Target, a DUF4159 domain-containing protein from an Acidobacteriota bacterium: MKSSRVSLLLLFFLAVLPAYSQRQRQPRLPGYWNENADQVVREFTFARLIYPSWGWRESWTTDYPKADHQFLQGLRGWVQSLLAISGQPVAVSMHDPKVYDYPFIYCVEPGGMELNDNDAAAMREYLLRGGFLMLDDFWGEREWQNVQIQMKKIFPEYTIQELPLTHPLFHCYFDIDEVVQVPNVGNWVYSHQTSEKGGYVPHYEAVVADDGRVLVLIARNTDNGDAWEWIDEPQYALKFGLAAYRLGMNAIVYSMTH

Starting nanobody: EVQLVESGGGLVKPGGSLRLSCAASGFTGRFFASAWFRQAPGKEREFVSAIFINGGTQYVDSVKGRFTISRDNAKNSLYLQMNSLRAEDTAVYYCAALSLRGDLEGEFDYWGQGTLVTVSS

Predicted complex (target, then binder):
């Protein structure tokens, strides 16, 4: 509420604040968890974005499908009584009408992403119609500059902003109270380094719509997908797995409830 | 409140087998990691085996090929099948669990009271 008259009446209306706060539509979670189990596999599918990139032609294929499969098995572990999870990950083009079957899509190594106008328009429509995109595993200033360019092609009207850890995305399922730099498994095992390409500081950033919905979650200077794939590697620290699973699961819950 | 209760310990001869169980109550969902630790008299507690939320497993070298960790998610139970037991396996065995909702530092959140395994002639 933006009116000083509303402020003067605040005490009278405080008893109904949850009813008057701007809440995302979230009616699906209760119905989604019911015993329609034979159809429950169709309710959430982990979808990886197929996108064009320069220089690397197939950057979207990084760790596909092992990382996706390992994360899906972990997702079943915490949601087995609450959320149906598809048995198979998929890869989807932004131009495939089936992209609208997937409220969450994951994009790895977007640092070399190169969208044309038709690509940007397709992504824009998907996101504005309720889609959600997570960017992961890109590093350093050069890749950050390009990600900013590509997001601006999709949303000329929005700016990427730091997403504060007080944001509901970080508390909708697990409480996430710090930004964790998740390393490439090799970097950690062989040199205990978390950073790549000069990306020393991890960030959780976002493109946010006018109504407050996060359209794009941006995990800059961090590689959550590697932790999803390698949590059972003896020399990889458990904290990276914890952080990566919490972020991924929160993003998925957020995408399905907003 | 989350509680872990171990069972299945006992006295066994070298070369024998035991199956340890750990029943979890008061927790909904799957633990991020579930593990067995053991503590021999006069020694520090040591890692034995873990199973992770994605199904991956780890074992300390001294038990590889002899011990098998498993879980039954429907019963909220963790198991350790111990074969070819040796005198050096004599210890109190502890069940431990790490929740996705726990401290980020990765220390195990929940511990059982332990079950004694004695391997002796």
């Amino acid at each position: 509420m933006k009116s000083s008259r509303v402020s003067l009446l605040l005490l009278f209306f405080l008893a109904v604040l949850p009813a008057y706060s701007q809440r995302q539509r979230q009616p699906r979670l209760p119905g989604y968890w019911n015993e329609n189990a034979d159809q429950v596999v169709r309710e959430f599918t982990f979808a990886r974005l197929i996108y064009p990139s320069w220089g690397w032609r197939e950057s979207w294929t990084t760790d596909y499908p092992k990382a996706d499969h390992q994360f899906l098995q972990g997702l079943r572990g915490w949601v087995q009584s609450l959320l149906a999870i598809s048995g198979q990950p998929v890869a989807v083009s932004m131009h495939d009408p089936k992209v609208y079957d997937y409220p969450f899509i994951y994009c790895v190594e977007p640092g070399g992403m190169e969208l044309n106008d038709n690509d940007a328009a397709a992504m824009r429509e998907y996101l504005l119609r309720g889609g959600f995109l997570m960017l992961d595993d890109f590093w350093g200033e050069r890749e950050w500059q390009n990600v900013q360019i590509q997001m601006k092609k999709i949303f000329p009207e929005y700016t990427i902003q730091e997403l504060p850890l007080t944001h509901p995305l970080f508390h909708c399922y697990f409480d996430i109270d710090e930004v964790v730099q998740v390393p490439n498994v090799g970097n950690w095992v062989y040199s205990h380094q978390t950073s790549e390409k000069g990306g020393y500081v991890p960030h959780y950033e976002a493109v946010v719509a006018d109504d407050g919905r996060v359209l794009v979650l941006i995990a800059r200077n961090t590689d959550n997908g590697d932790a999803w794939e390698w949590i059972d590697e003896p020399q990889y620290a458990l904290k990276f797995g914890l952080a990566a699973y919490r972020l991924g699961m929160n993003a998925i819950v957020y995408s399905m409830t907003h | 409140e989350v509680q872990l209760v171990e069972s299945g310990g006992g006295l066994v001869k070298p070369g024998g087998s035991l199956r340890l169980s750990c029943a979890a109550s008061g927790f909904t969902g799957r633990f991020f990691a579930s593990a067995w630790f053991r503590q021999a008299p006069g020694k520090e507690r040591e890692f034995v085996s873990a199973i992770f939320i994605n199904g991956g497993t780890q074992y300390v070298d001294s038990v590889k090929g002899r011990f098998t960790i498993s879980r039954d998610n429907a019963k909220n139970s963790l198991y350790l099948q111990m074969n070819s037991l040796r005198a050096e396996d004599t210890a109190v065995y502890y069940c431990a669990a790490l929740s996705l909702r726990g401290d980020l530092e990765g220390e195990f959140d929940y511990w059982g009271q332990g079950t004694l395994v004695t391997v002796s002639s």

The target's site combines helical residues, including Gln70, Gly77, Trp78, Leu238, Tyr245 and Arg246, with loops bearing Tyr173, Phe174 and Ile231 to Pro234. All structures and outcomes here come from computer prediction, with nothing measured at the bench. Numbering runs sequentially along each chain, without an antibody scheme.

Q: The binder's Ile53, in CDR2, rests against target Gly74, Trp78 and Tyr245. What happens with glutamine in place of Ile53?

A: The mutant is far inferior by the score, so the starting nanobody remains the parent sequence. No reliable placement on the target emerges. A polar amide probably suits this hydrophobic patch poorly.

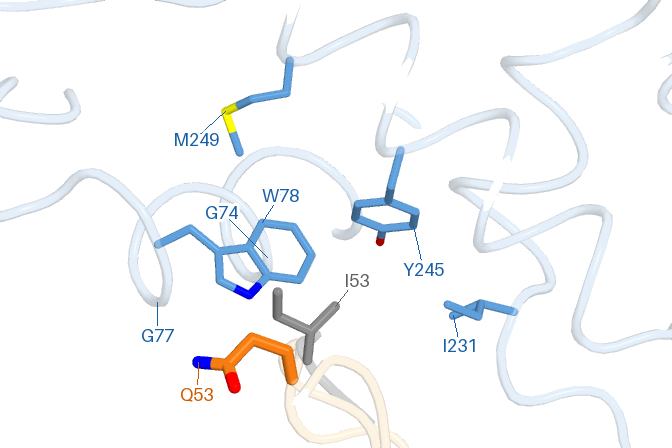
Glutamine (orange) in place of Ile53 (gray), with target Gly74, Trp78 and Tyr245 in blue. Only one of the repeated predictions is pictured each time, with dashes for its possible hydrogen bonds; the text goes by what most predictions agree on, which may be fewer bonds.

Q: Next door, the binder's Asn54 touches target Ile231. How does serine in place of Asn54 fare?

A: The modelled interaction gets weaker, and asparagine stays. Serine touches target Gln70 instead, perhaps being too short to reach Ile231.

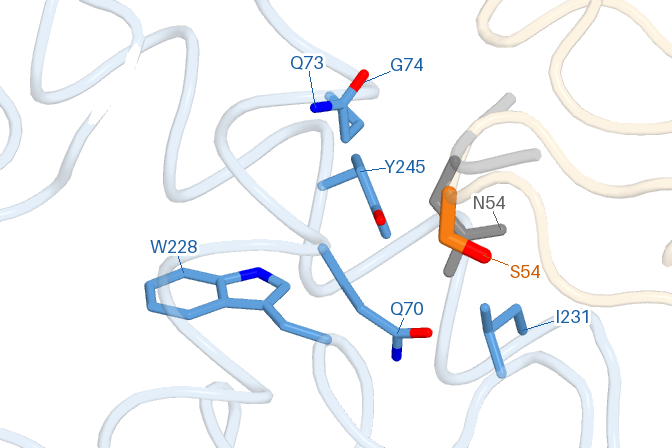
Serine in place of Asn54, near target Gln70 and Ile231.

Q: Gln58 in CDR2 hydrogen-bonds to the backbone of target Asp232 and leans on Pro234. What about asparagine in place of Gln58?

A: This mutant is superior by the score and becomes the parent sequence. Both contacts persist, so they do not explain the gain. The shorter amide may make the same bond while giving up less freedom of motion.

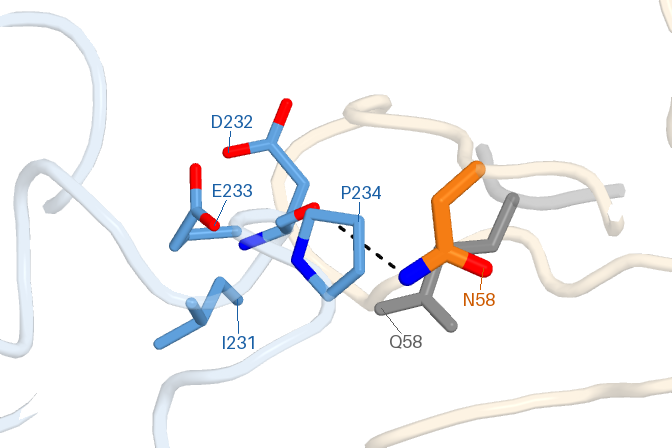
Asparagine in place of Gln58, beside target Asp232 and Pro234.

Q: The binder's Asn54 now hydrogen-bonds to target Gln70 and lies against both it and Ile231. What does leucine in place of Asn54 do?

A: The modelled interaction gets much weaker, with no dependable binding geometry, and the swap is dropped. Leucine is similar in size, but its side chain cannot hydrogen-bond. Together with serine, this suggests the position needs both reach and polarity.

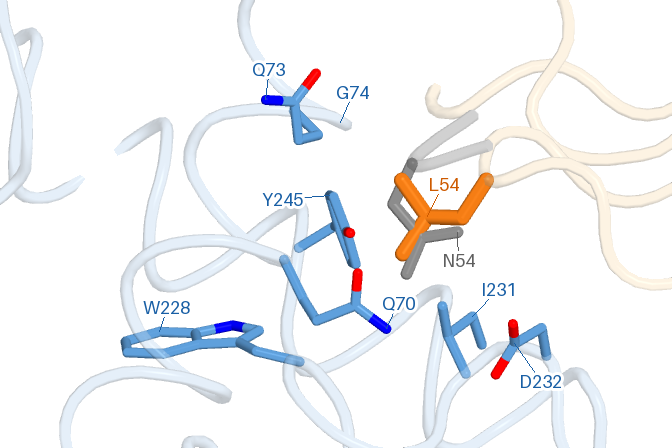
Leucine in place of Asn54, near target Gln70 and Ile231.

Q: Gly102 in CDR3 hydrogen-bonds through its backbone to target Arg246. What follows from tyrosine in place of Gly102?

A: By the score it is far inferior, and glycine stays. Tyrosine only grazes target Phe13 and Arg246. The binder's Leu100 gains contact with Arg246, but CDR1 loses contacts with target Gln73, Gly77 and Trp78. The loop may be unable to accept a side chain here without disturbing the wider interface.

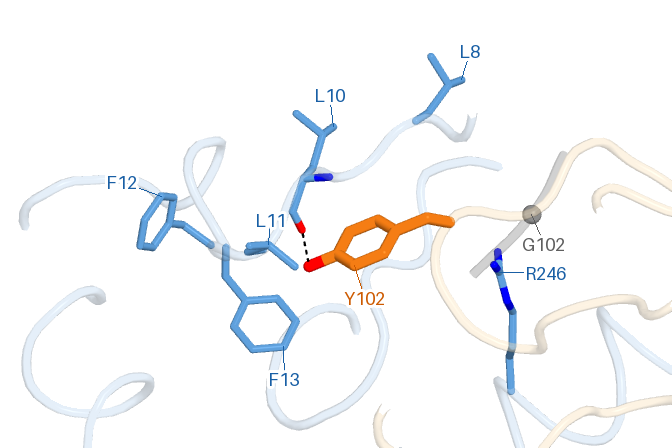
Tyrosine in place of Gly102, with the old binder laid onto the new pose, near target Phe13 and Arg246.

Q: Arg30 in CDR1 hydrogen-bonds to the backbone of target Gln73 and sits against Gly77, bonding to it backbone to backbone. How does glycine in place of Arg30 compare?

A: The modelled interaction is about unchanged, and the parent sequence stands. Glycine makes a backbone bond with target Trp78 instead, while the binder's Leu100 loses touch with target Met249. The arginine side chain appears to offer little net benefit.

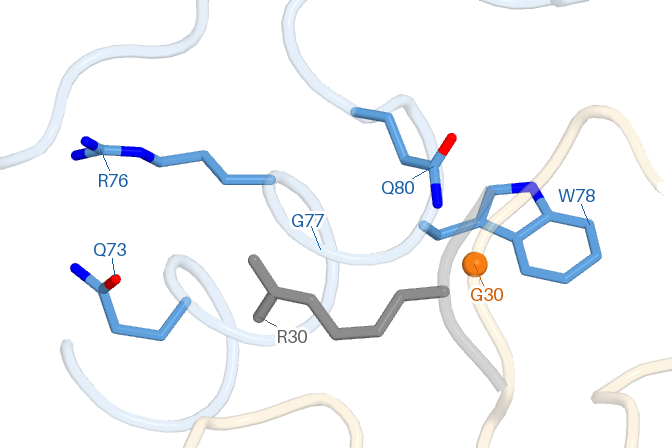
Glycine in place of Arg30, near target Gln73, Gly77 and Trp78.

Q: Ala33 in CDR1 has no consistent contact with the target. What comes of valine in place of Ala33?

A: The modelled interaction gets stronger, and the swap is carried forward. Valine reaches target Leu238, and this added hydrophobic contact is the likely benefit. Elsewhere, the binder's Leu104 picks up target Lys239, while its Arg30 and Leu100 let go of target Gln73 and Met249, respectively.

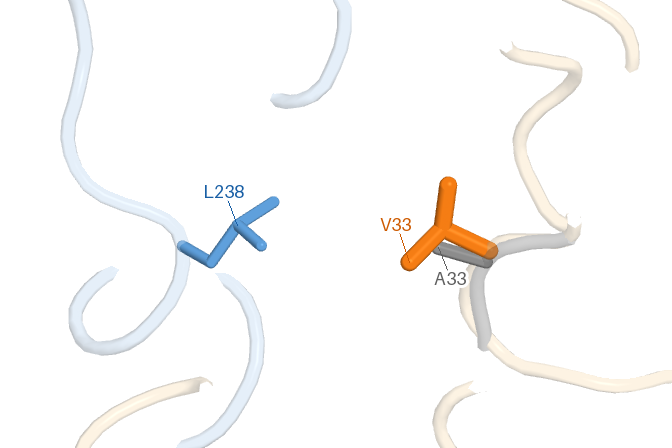
Valine in place of Ala33, beside target Leu238.

Q: The binder's Gly102 still bonds through its backbone to the positively charged target Arg246. What about aspartate in place of Gly102?

A: The mutant is far inferior by the score and is set aside. The backbone bond survives, but no salt bridge appears. The binder's Leu104 loses target Glu178, Lys239 and Ala243, while its Leu98 and Leu100 meet target Leu242. The loop seems to rearrange at a cost that opposite charges do not repay.

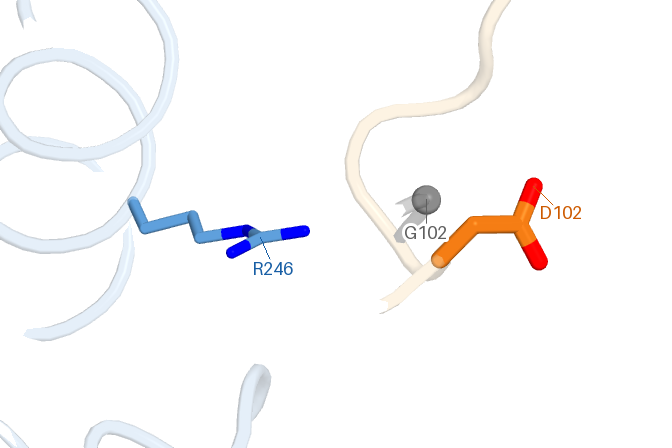
Aspartate in place of Gly102, with target Arg246.

Q: At that same backbone contact with target Arg246, how does uncharged glutamine in place of Gly102 perform?

A: The modelled interaction gets much weaker, so glycine is retained. The bond again holds, and CDR3 contacts again shuffle, gaining target Leu242 and Met249 while binder Leu100 loses target Tyr245 and binder Leu104 loses target Glu178. Charge thus seems less important than glycine's small size or backbone flexibility.

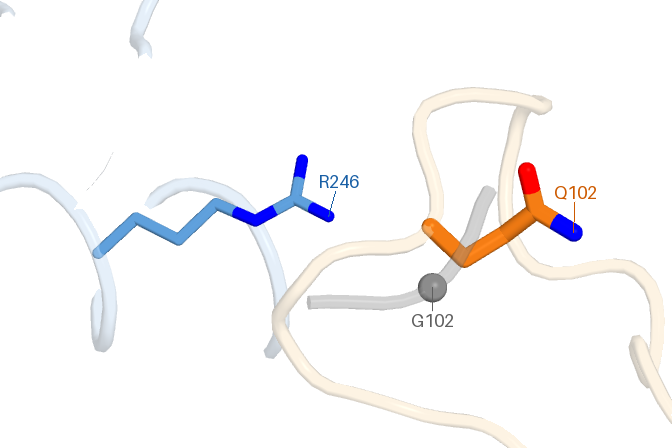
Glutamine in place of Gly102, with target Arg246.

Q: Phe52 in CDR2 lies against target Ile231, Asp232 and Leu238. What is the effect of lysine in place of Phe52?

A: Far inferior by the score, this mutant is not kept. Lysine hydrogen-bonds to the backbone of target Ile231 and still touches Leu238, but forms no salt bridge with Asp232. A thin, charged chain probably cannot cover this surface as the ring does.

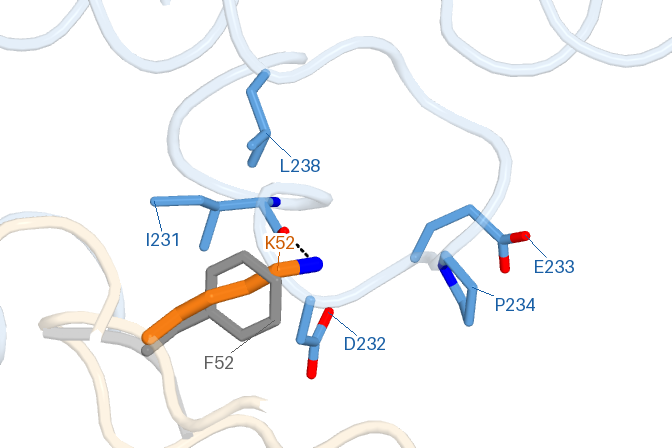
Lysine in place of Phe52, among target Ile231, Asp232 and Leu238.

Q: The binder's Arg30 now rests only on target Gly77, with a bond between their backbones. What happens with asparagine in place of Arg30?

A: It is superior by the score and joins the parent sequence. The local contacts are unchanged and leave the gain unexplained. Farther off, the binder's Glu105 comes against target Lys239, which may help, though it also nears the like-charged target Glu178.

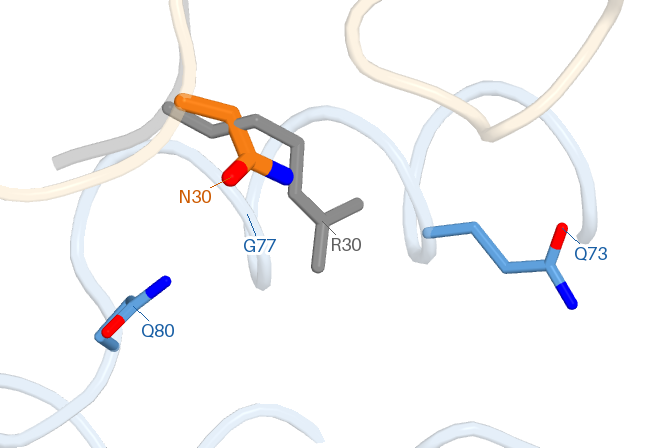
Asparagine in place of Arg30, near target Gln73, Gly77 and Gln80.

Q: Leu100 in CDR3 nestles among target Trp78, Phe174 and Tyr245, and its backbone bonds to Arg246. How does phenylalanine in place of Leu100 fare?

A: The modelled interaction gets weaker, and leucine stays. The new residue keeps those contacts and adds target Met249. Among other shifts, however, binder Arg101 loses target Trp78, and binder Leu104 trades target Lys239 for Leu242. The larger ring may fit only by displacing its neighbors.

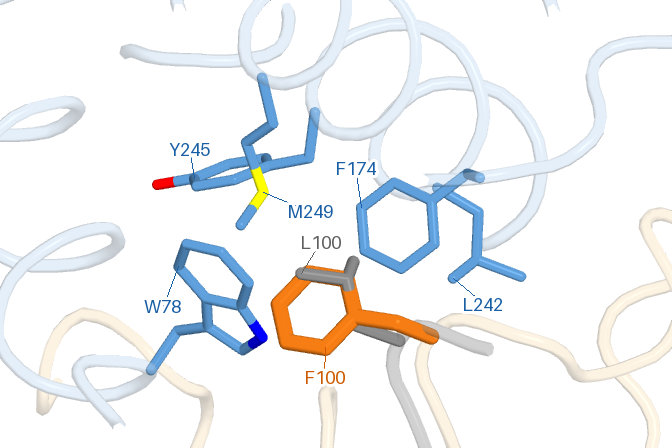
Phenylalanine in place of Leu100, among target Trp78, Phe174, Tyr245 and Met249.

Q: Thr57 in CDR2 only brushes target Asp232. What does serine in place of Thr57 do?

A: The two are about level by the score, so the parent sequence keeps threonine. Serine is just as peripheral, although binder Asn54 gains packing against target Gln70. Threonine's methyl group apparently matters little.

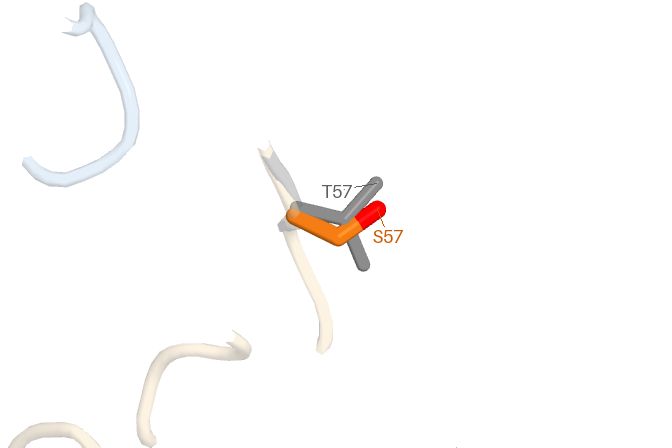
Serine in place of Thr57, with the old binder laid onto the new pose and no target residue near enough to draw.

Q: With the binder's Gly102 backbone bonded to target Arg246, what results from phenylalanine in place of Gly102?

A: The modelled interaction gets much weaker, and the swap is discarded. The binder shifts on the target, phenylalanine merely skims Arg246, and binder Leu104 loses target Lys239 and Ala243. Aromatic, acidic and neutral polar replacements all fare badly, pointing to a need for glycine's compactness or flexibility.

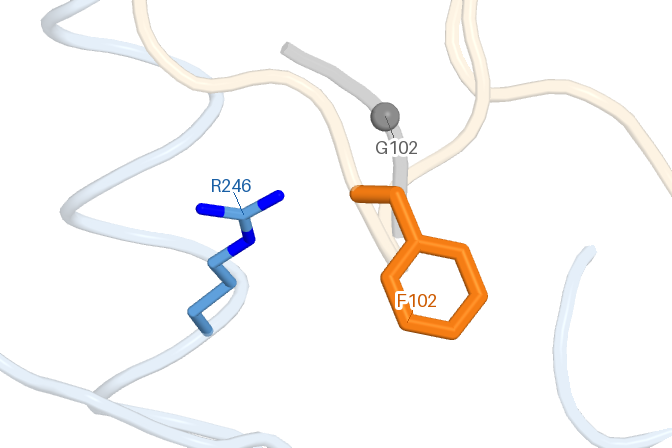
Phenylalanine in place of Gly102, with target Arg246.

The best design overall, far superior to the start by the score, carries asparagine in place of Arg30, valine in place of Ala33 and asparagine in place of Gln58.

Its sequence: EVQLVESGGGLVKPGGSLRLSCAASGFTGNFFVSAWFRQAPGKEREFVSAIFINGGTNYVDSVKGRFTISRDNAKNSLYLQMNSLRAEDTAVYYCAALSLRGDLEGEFDYWGQGTLVTVSS

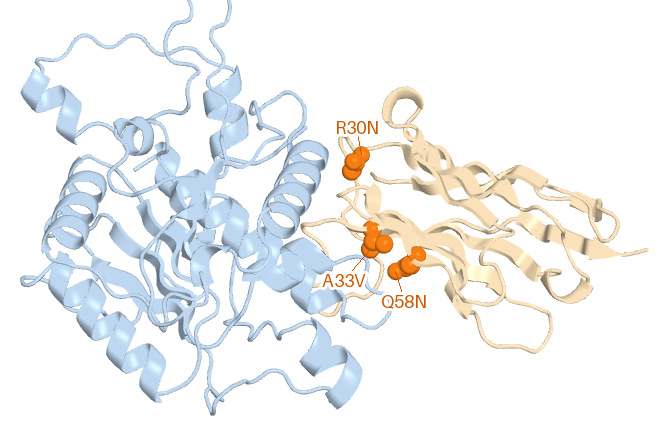
The final complex, with the target pale blue, the binder pale orange and the side chains that differ from the start as orange spheres.

The predictions favor a binder with a hydrophobic center: aromatic Phe52 against target Ile231 and Leu238, compact Val33 against target Leu238, and aliphatic Ile53 and Leu100 against target Trp78 and Tyr245. The binder's Phe32, Arg101, Leu104 and Phe108 also make contact, and its Glu105 forms a salt bridge with target Lys239, though no swap tests these positions.

Around that center, they favor short amides: the binder's Asn54 bonding to target Gln70, its Asn58 to the backbone of target Asp232, and its Asn30 pairing backbones with target Gly77. Binder position 102 does best as glycine, offering its backbone to target Arg246. The changes to avoid, by these predictions, are polar or charged residues at binder positions 52 and 53, a shorter or nonpolar side chain at 54, an aromatic ring at 100 and added bulk at 102.